# Reading an antibody interface on a PqqD family protein

The target is a PqqD family protein from the PVC group of bacteria, possibly a single domain of it. The binder is an antibody Fv, numbered sequentially along each chain.

Target: MRGRYFVTEKDPRYRRAASAVKRSVAGEVFLVPVTNGVADVMSLYVLNPTAEVIWDLLEEPRSLNEICEHIRQVTGEAGAHVREDCCNFLNQLEELGLVERA

Starting design: VH: EVQLQQSGAELVRAGSSVKMSCKASGYIFLASFMNWVKQRPGQGLEWIGYIIPLNDRTKYNEKFKGKTTLTVDKSSSTAYMQLRSLTSEDSAVYFCARSGQGYRPRGMQYWGQGTTLTVSS VL: DISMTQGTSSLSARLGDRVTISCRASQDVYLYLNWYQQKPDGTVSLLIYYANKLQSGVPSRFSGSGSGTDYSLTISTLEQEDIATYFCQQDRSKPYTFGGGTKLEIK

This is the structural model for those sequences.
């Protein structure tokens, strides 16, 4: 019958691709990549509050839908932009080598 | 004070190559995307691509693949753009511009002063 | 590629006027739309990001609005220093693309 069940199955899963330690300095939160047990302090990533939540969720592999649902809950945002913004941020992290598809 | 300092104007012959630089001050170099933008009179602004200083990954506008090579030197906080097989179409002002990362991106927040390239035949 | 169209390439207005510059994307850019100012000396600076967020240090007379494919930059009260060319740019999809620019002059 109808093609409503051709719904896009685009619910990719993500996991952390690199070890990094989270630091808070003077109210700023950032990630410091760690290679072979050594922190690379020359490679800092400043995390805004929402980015920090997403990074923390990725302590375990998560799907895009799981990440978006959690962001809606903690921020109270219900708009369609949450999915686009989460997807865009995860693509940034993937390009930076901090996150990968699981 | 955050600053991107670009190398001086270049006058080069058609068919040759040129390499220009963009030196970043402070912390903006490592945690960002270093973009390059071309401006020819009458054509506005064209995005060439960017390089990620952290891992040397690049993204190029397809129009500029084969023409350009983006590199970085982390120790000097300097990004480079090489243009090859120069023609008069490459005569332009070239900007480097830093964009940051984040949940909602903030555009190209810092721009260099531009490098003028003139290609003579 | 997402093409960006600024329907007006040149615009004249009087000091104190409210000025609006439009920008249309060939497809939805999901608020990933930025506005830049290029002064006559060639200096480029960011004004607005994510469609409507004001960059630090930018006067509050500048604002951005829009969604989907249609976006606008507004200067509520035009000042002499606002003589410049204004570019929209999308960062939703690579390659990033700019509008053709709108040159603003004071008459």

The site combines helices and loops, with acidic target residues E77, E84, D85 and E95 alongside nonpolar I54 and L96. Structures and binding changes here all come from computation, and none is measured.

## Round 1: heavy Y27R and I28T

Heavy Y27R with I28T gives a predicted gain and becomes the working design. Neither original residue holds a steady contact. R27 now grazes target E28, while T28 stays free. Heavy L30 also reaches target S43, though heavy I52 loses L96 and heavy K59 loses E95. Neither replacement can be credited alone.

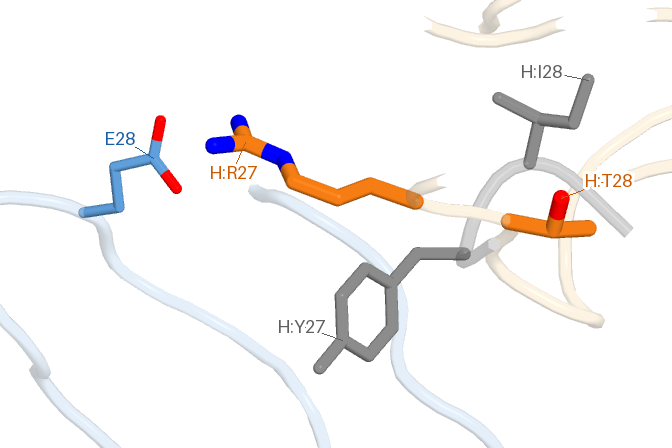
Heavy Y27R and I28T near target E28, with old side chains gray, new ones orange and target residues blue. In every panel, a dashed line is a polar contact in that particular model; the discussion ignores those that don't recur across predictions.

## Round 2: heavy P105V

Heavy P105V is predicted to bind better and is carried forward. Proline only brushes target N88 and Q92, whereas valine makes a backbone hydrogen bond to Q92, plausibly using the amide hydrogen that proline lacks. Light Y32 also trades its bond to target E84's backbone for one to N88.

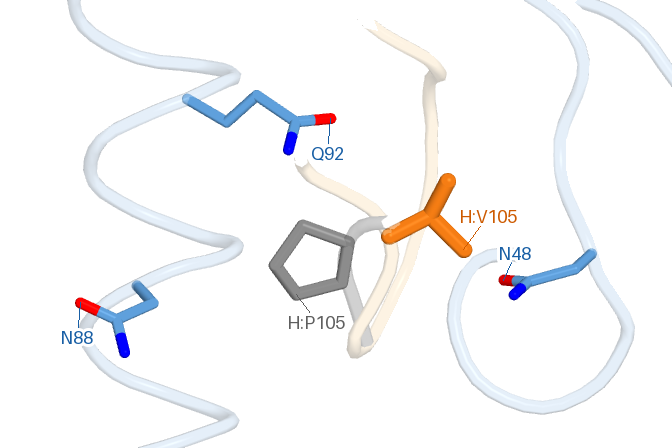
Heavy P105V with target N48, N88 and Q92.

## Round 3: heavy I52F and light Y32Q

Heavy I52F with light Y32Q scores far below the working design, and the complex cannot be modelled reliably. I52 rests against target E95, while Y32 hydrogen-bonds to D85 and N88. Added bulk at the former or the missing ring at the latter could be responsible.

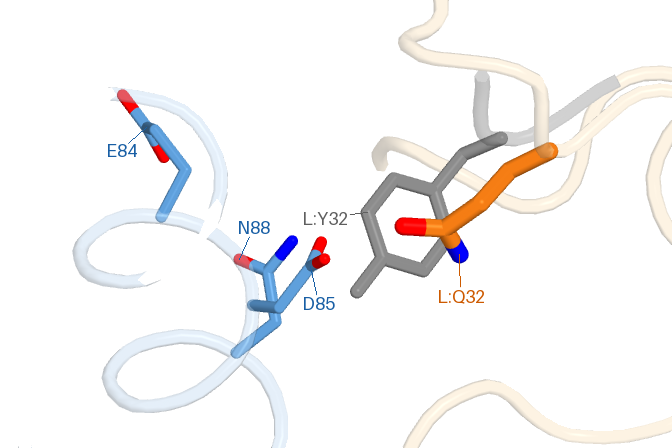
Light Y32Q with target E84, D85 and N88.

## Round 4: heavy Y103V

Heavy Y103V brings a large predicted loss, leaving the binding mode uncertain. This CDR-H3 tyrosine nestles among target T50, A51, I54, D85 and C86, its backbone bonded to N48. Valine is probably too short to fill that space.

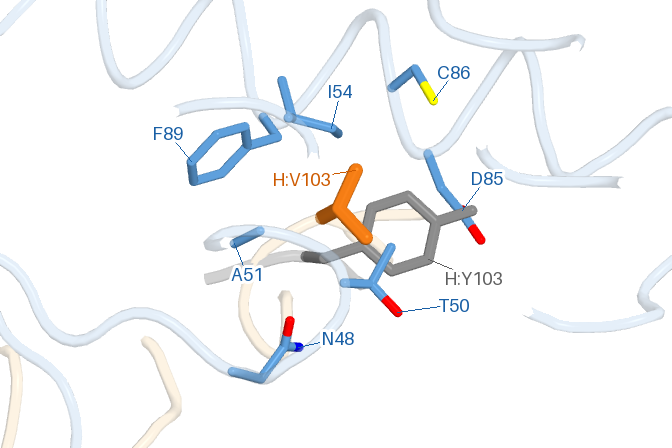
Heavy Y103V with target N48, T50, A51, I54, D85, C86 and F89.

## Round 5: heavy Q101L and light R92Q

Heavy Q101L with light R92Q scores level with the working design and is not kept. Leucine extends glutamine's contact with target Y45 to L47, F89, Q92, L93 and L96. Light position 92 exchanges its E84 salt bridge for hydrogen bonds to E84 and N88, and heavy G102 loses its bond to Y45. Better burial may offset lost polar interactions.

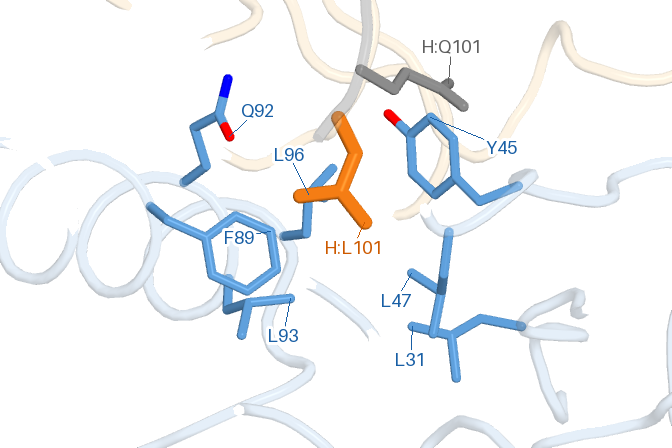
Heavy Q101L among target residues including Y45, L47, F89, L93 and L96.

## Round 6: heavy Y50P and R104Y

The calculation strongly disfavors heavy Y50P with R104Y and finds no dependable arrangement. Y50 hydrogen-bonds to target E95, and R104 forms salt bridges with E77 and D85. The pair removes both that hydroxyl and that charge, and proline may also distort CDR-H2.

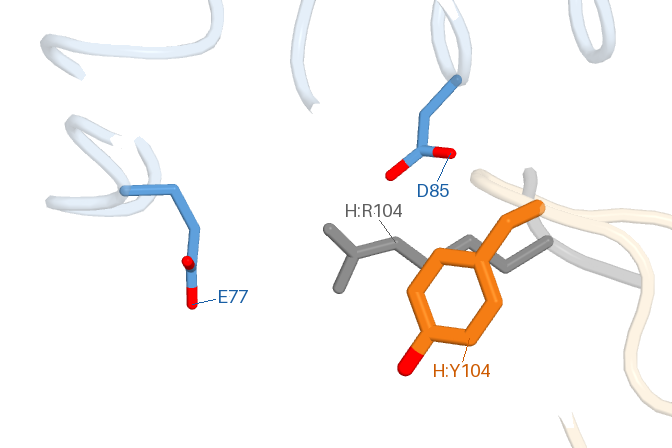
Heavy R104Y with target E77 and D85.

## Round 7: heavy R27L

Heavy R27L leaves predicted binding about the same, so arginine stays. In the working design, R27 has a salt bridge with target E28 and both backbone bonding and packing with L44. Leucine retains only the packing, suggesting that the charge adds little.

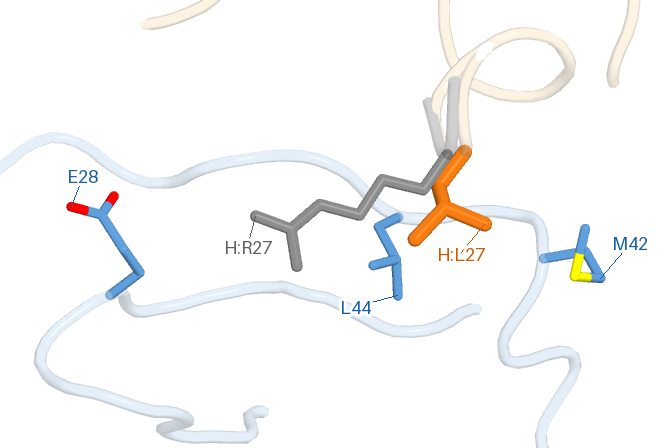
Heavy R27L with target E28, M42 and L44.

## Round 8: heavy T28D and N55D

Heavy T28D with N55D is expected to reduce affinity sharply, with no trustworthy placement. T28 lies against target L44, and N55 hydrogen-bonds to E95's backbone. Aspartate likely suits neither a greasy neighbor nor an acidic one, though the effects cannot be separated.

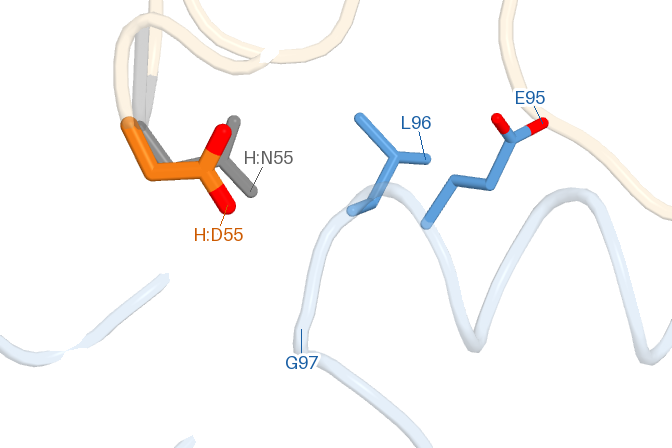
Heavy N55D, overlaid on the earlier design's pose, with target E95, L96 and G97.

## Round 9: light Y50N

Light Y50N makes essentially no predicted difference and is set aside. Tyrosine touches and hydrogen-bonds to target D85, while asparagine makes no lasting contact. New bonds from heavy R27 and Q101 to the backbone of target S43 and L44 may compensate.

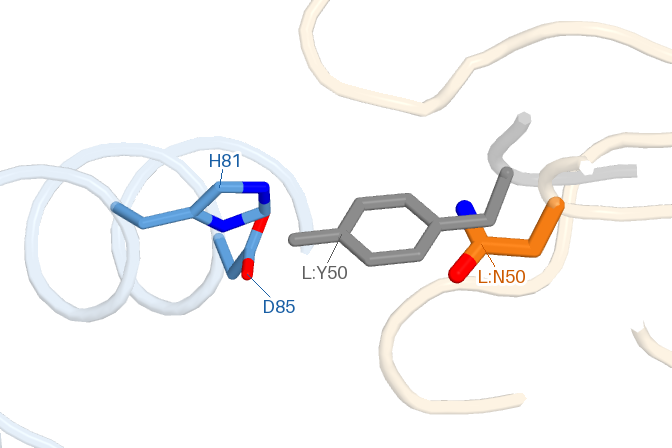
Light Y50N with target H81 and D85.

## Round 10: light Y50L

Light Y50L is predicted to bind worse. Leucine also lets go of target D85, which alone cannot explain the loss, given asparagine's result. This time heavy R104 loses target E77, heavy V105 its bond to Q92, and light Y32 its bond to N88. A purely nonpolar side chain may unsettle this polar neighborhood.

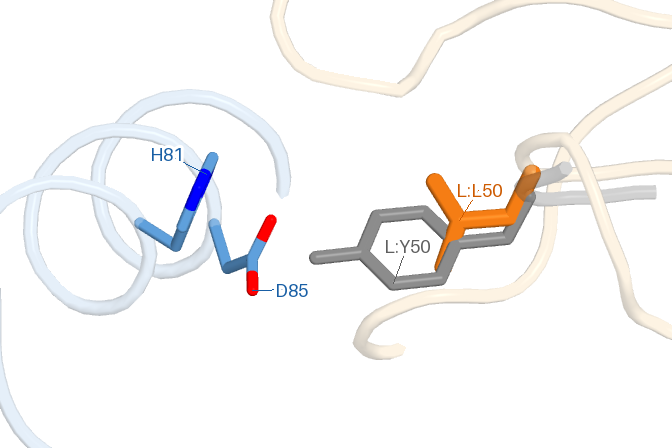
Light Y50L with target H81 and D85.

## Round 11: heavy F33Y and R104L

Heavy F33Y with R104L yields a large predicted loss and no credible complex. F33 sits against target Q92, E95 and L96, where an extra hydroxyl might crowd. Leucine cannot reproduce R104's salt bridges to E77 and D85. Either could contribute.

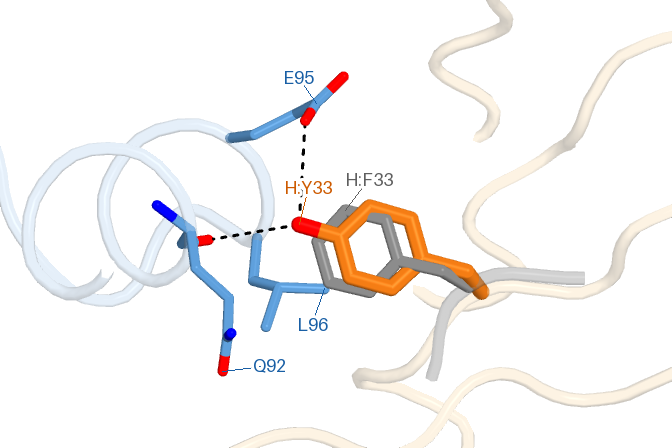
Heavy F33Y with target Q92, E95 and L96.

## Round 12: heavy I52D and G102R

Heavy I52D with G102R scores far below the working design, its position on the target unresolved. Aspartate puts a negative charge where I52 meets target E95. G102 bonds through its backbone to Y45 and Q92, a close approach that probably leaves little room for arginine.

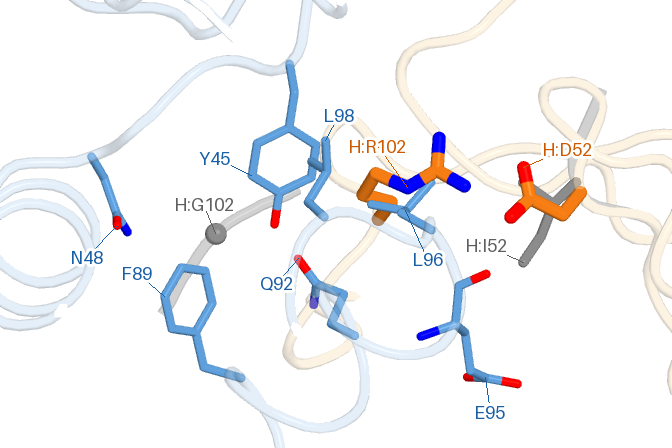
Heavy G102R and I52D, overlaid on the earlier design's pose, with target residues including Y45, Q92, E95 and L96.

## Round 13: heavy G26L and F33R

Heavy G26L with F33R is expected to enhance affinity and becomes the working design. R33 replaces phenylalanine's packing with a salt bridge to target E95. L26 skims target M42, where glycine had no steady partner. Heavy L30 gains packing and a backbone bond with M42, and heavy A31 meets S43, although R27 loses E28. Both charge pairing and a closer CDR-H1 fit may help.

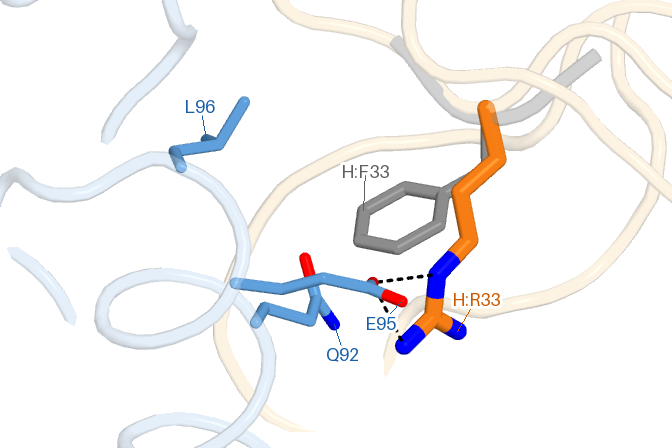
Heavy F33R with target Q92, E95 and L96.

## Round 14: heavy R104P

Heavy R104P produces a predicted loss. The salt bridges to target E77 and D85 vanish, leaving proline in faint contact with D85. Heavy G102 and V105 also lose their backbone bonds to Q92, so both charge and loop shape probably matter.

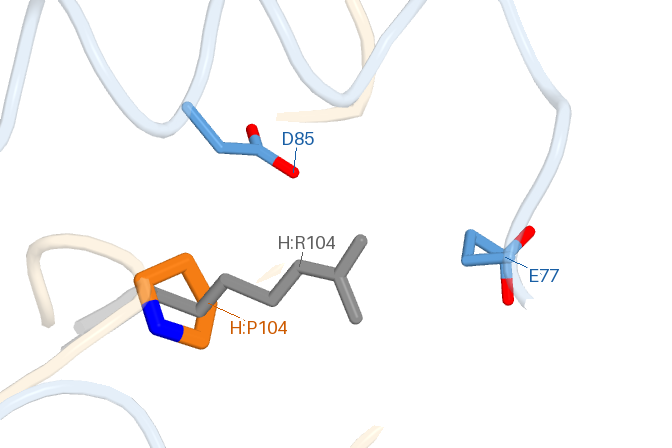
Heavy R104P with target E77 and D85.

## Round 15: heavy T28F and I52E

Heavy T28F with I52E is heavily disfavored by the calculation, which settles on no convincing orientation. Phenylalanine may be too large where T28 meets target L44, and glutamate could repel E95, which I52 touches.

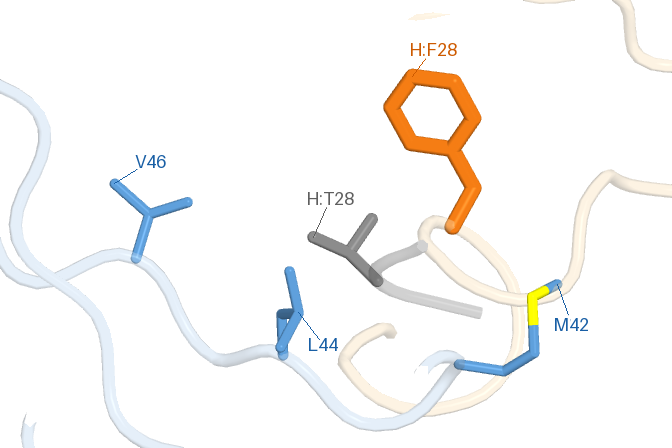
Heavy T28F, overlaid on the earlier design's pose, with target M42, L44 and V46.

## Round 16: heavy L30F and light Y32E

Heavy L30F with light Y32E is predicted to bind far worse, with no reliable structure. L30 fits against target D40, M42 and S43, where a ring might clash. Glutamate puts a negative charge where Y32 bonds to D85 and N88. The individual effects remain unknown.

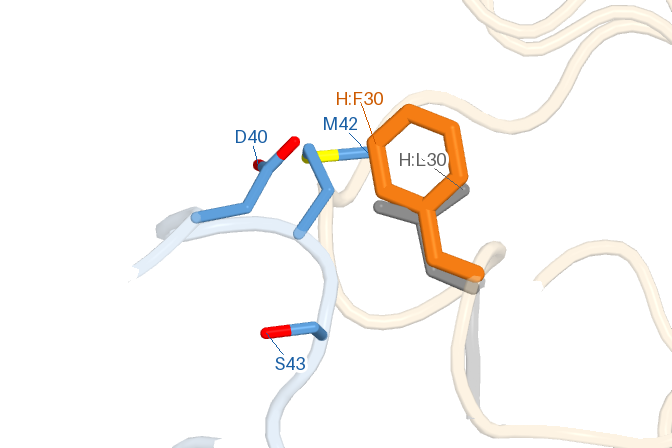
Heavy L30F, overlaid on the earlier design's pose, with target D40, M42 and S43.

## What this target wants

The best design comes from round 13 and carries heavy G26L, Y27R, I28T, F33R and P105V, with the light chain unchanged. It scores far above the start, and its interface is modelled with confidence.

Final design: VH: EVQLQQSGAELVRAGSSVKMSCKASLRTFLASRMNWVKQRPGQGLEWIGYIIPLNDRTKYNEKFKGKTTLTVDKSSSTAYMQLRSLTSEDSAVYFCARSGQGYRVRGMQYWGQGTTLTVSS VL: DISMTQGTSSLSARLGDRVTISCRASQDVYLYLNWYQQKPDGTVSLLIYYANKLQSGVPSRFSGSGSGTDYSLTISTLEQEDIATYFCQQDRSKPYTFGGGTKLEIK

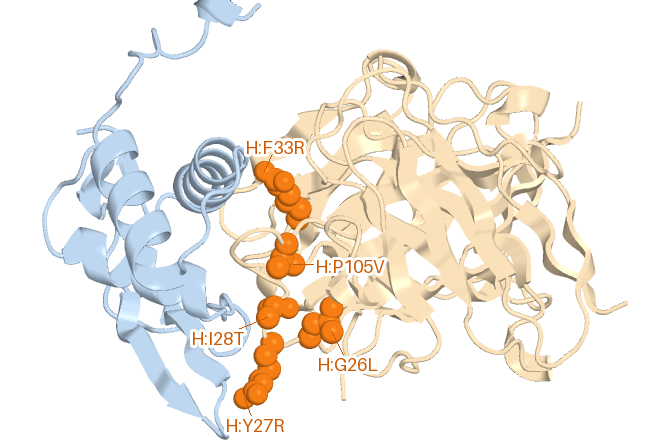
The final complex, with the target pale blue, the binder pale orange and changed side chains as orange spheres.

The predictions favor a large aromatic at heavy 103 between the target's helices, arginine at heavy 104 for E77 and D85, and valine over proline at heavy 105 for backbone bonding to Q92.

Evidence from paired replacements is less direct. It favors arginine at heavy 33 and hydrogen-bond donors at heavy 50 and 55 around target E95, with isoleucine at heavy 52. It also supports glycine at heavy 102, tyrosine at light 32 beside D85 and N88, and modestly sized T28 and L30 where heavy CDR-H1 follows target M42 to L44. Heavy 27 tolerates leucine, and light 50 accepts asparagine better than leucine.

The calculations argue against shrinking heavy Y103, removing heavy R104, or adding acidic residues near target D85 and E95. Every variant introducing aspartate or glutamate scores far worse, though each also carries another replacement.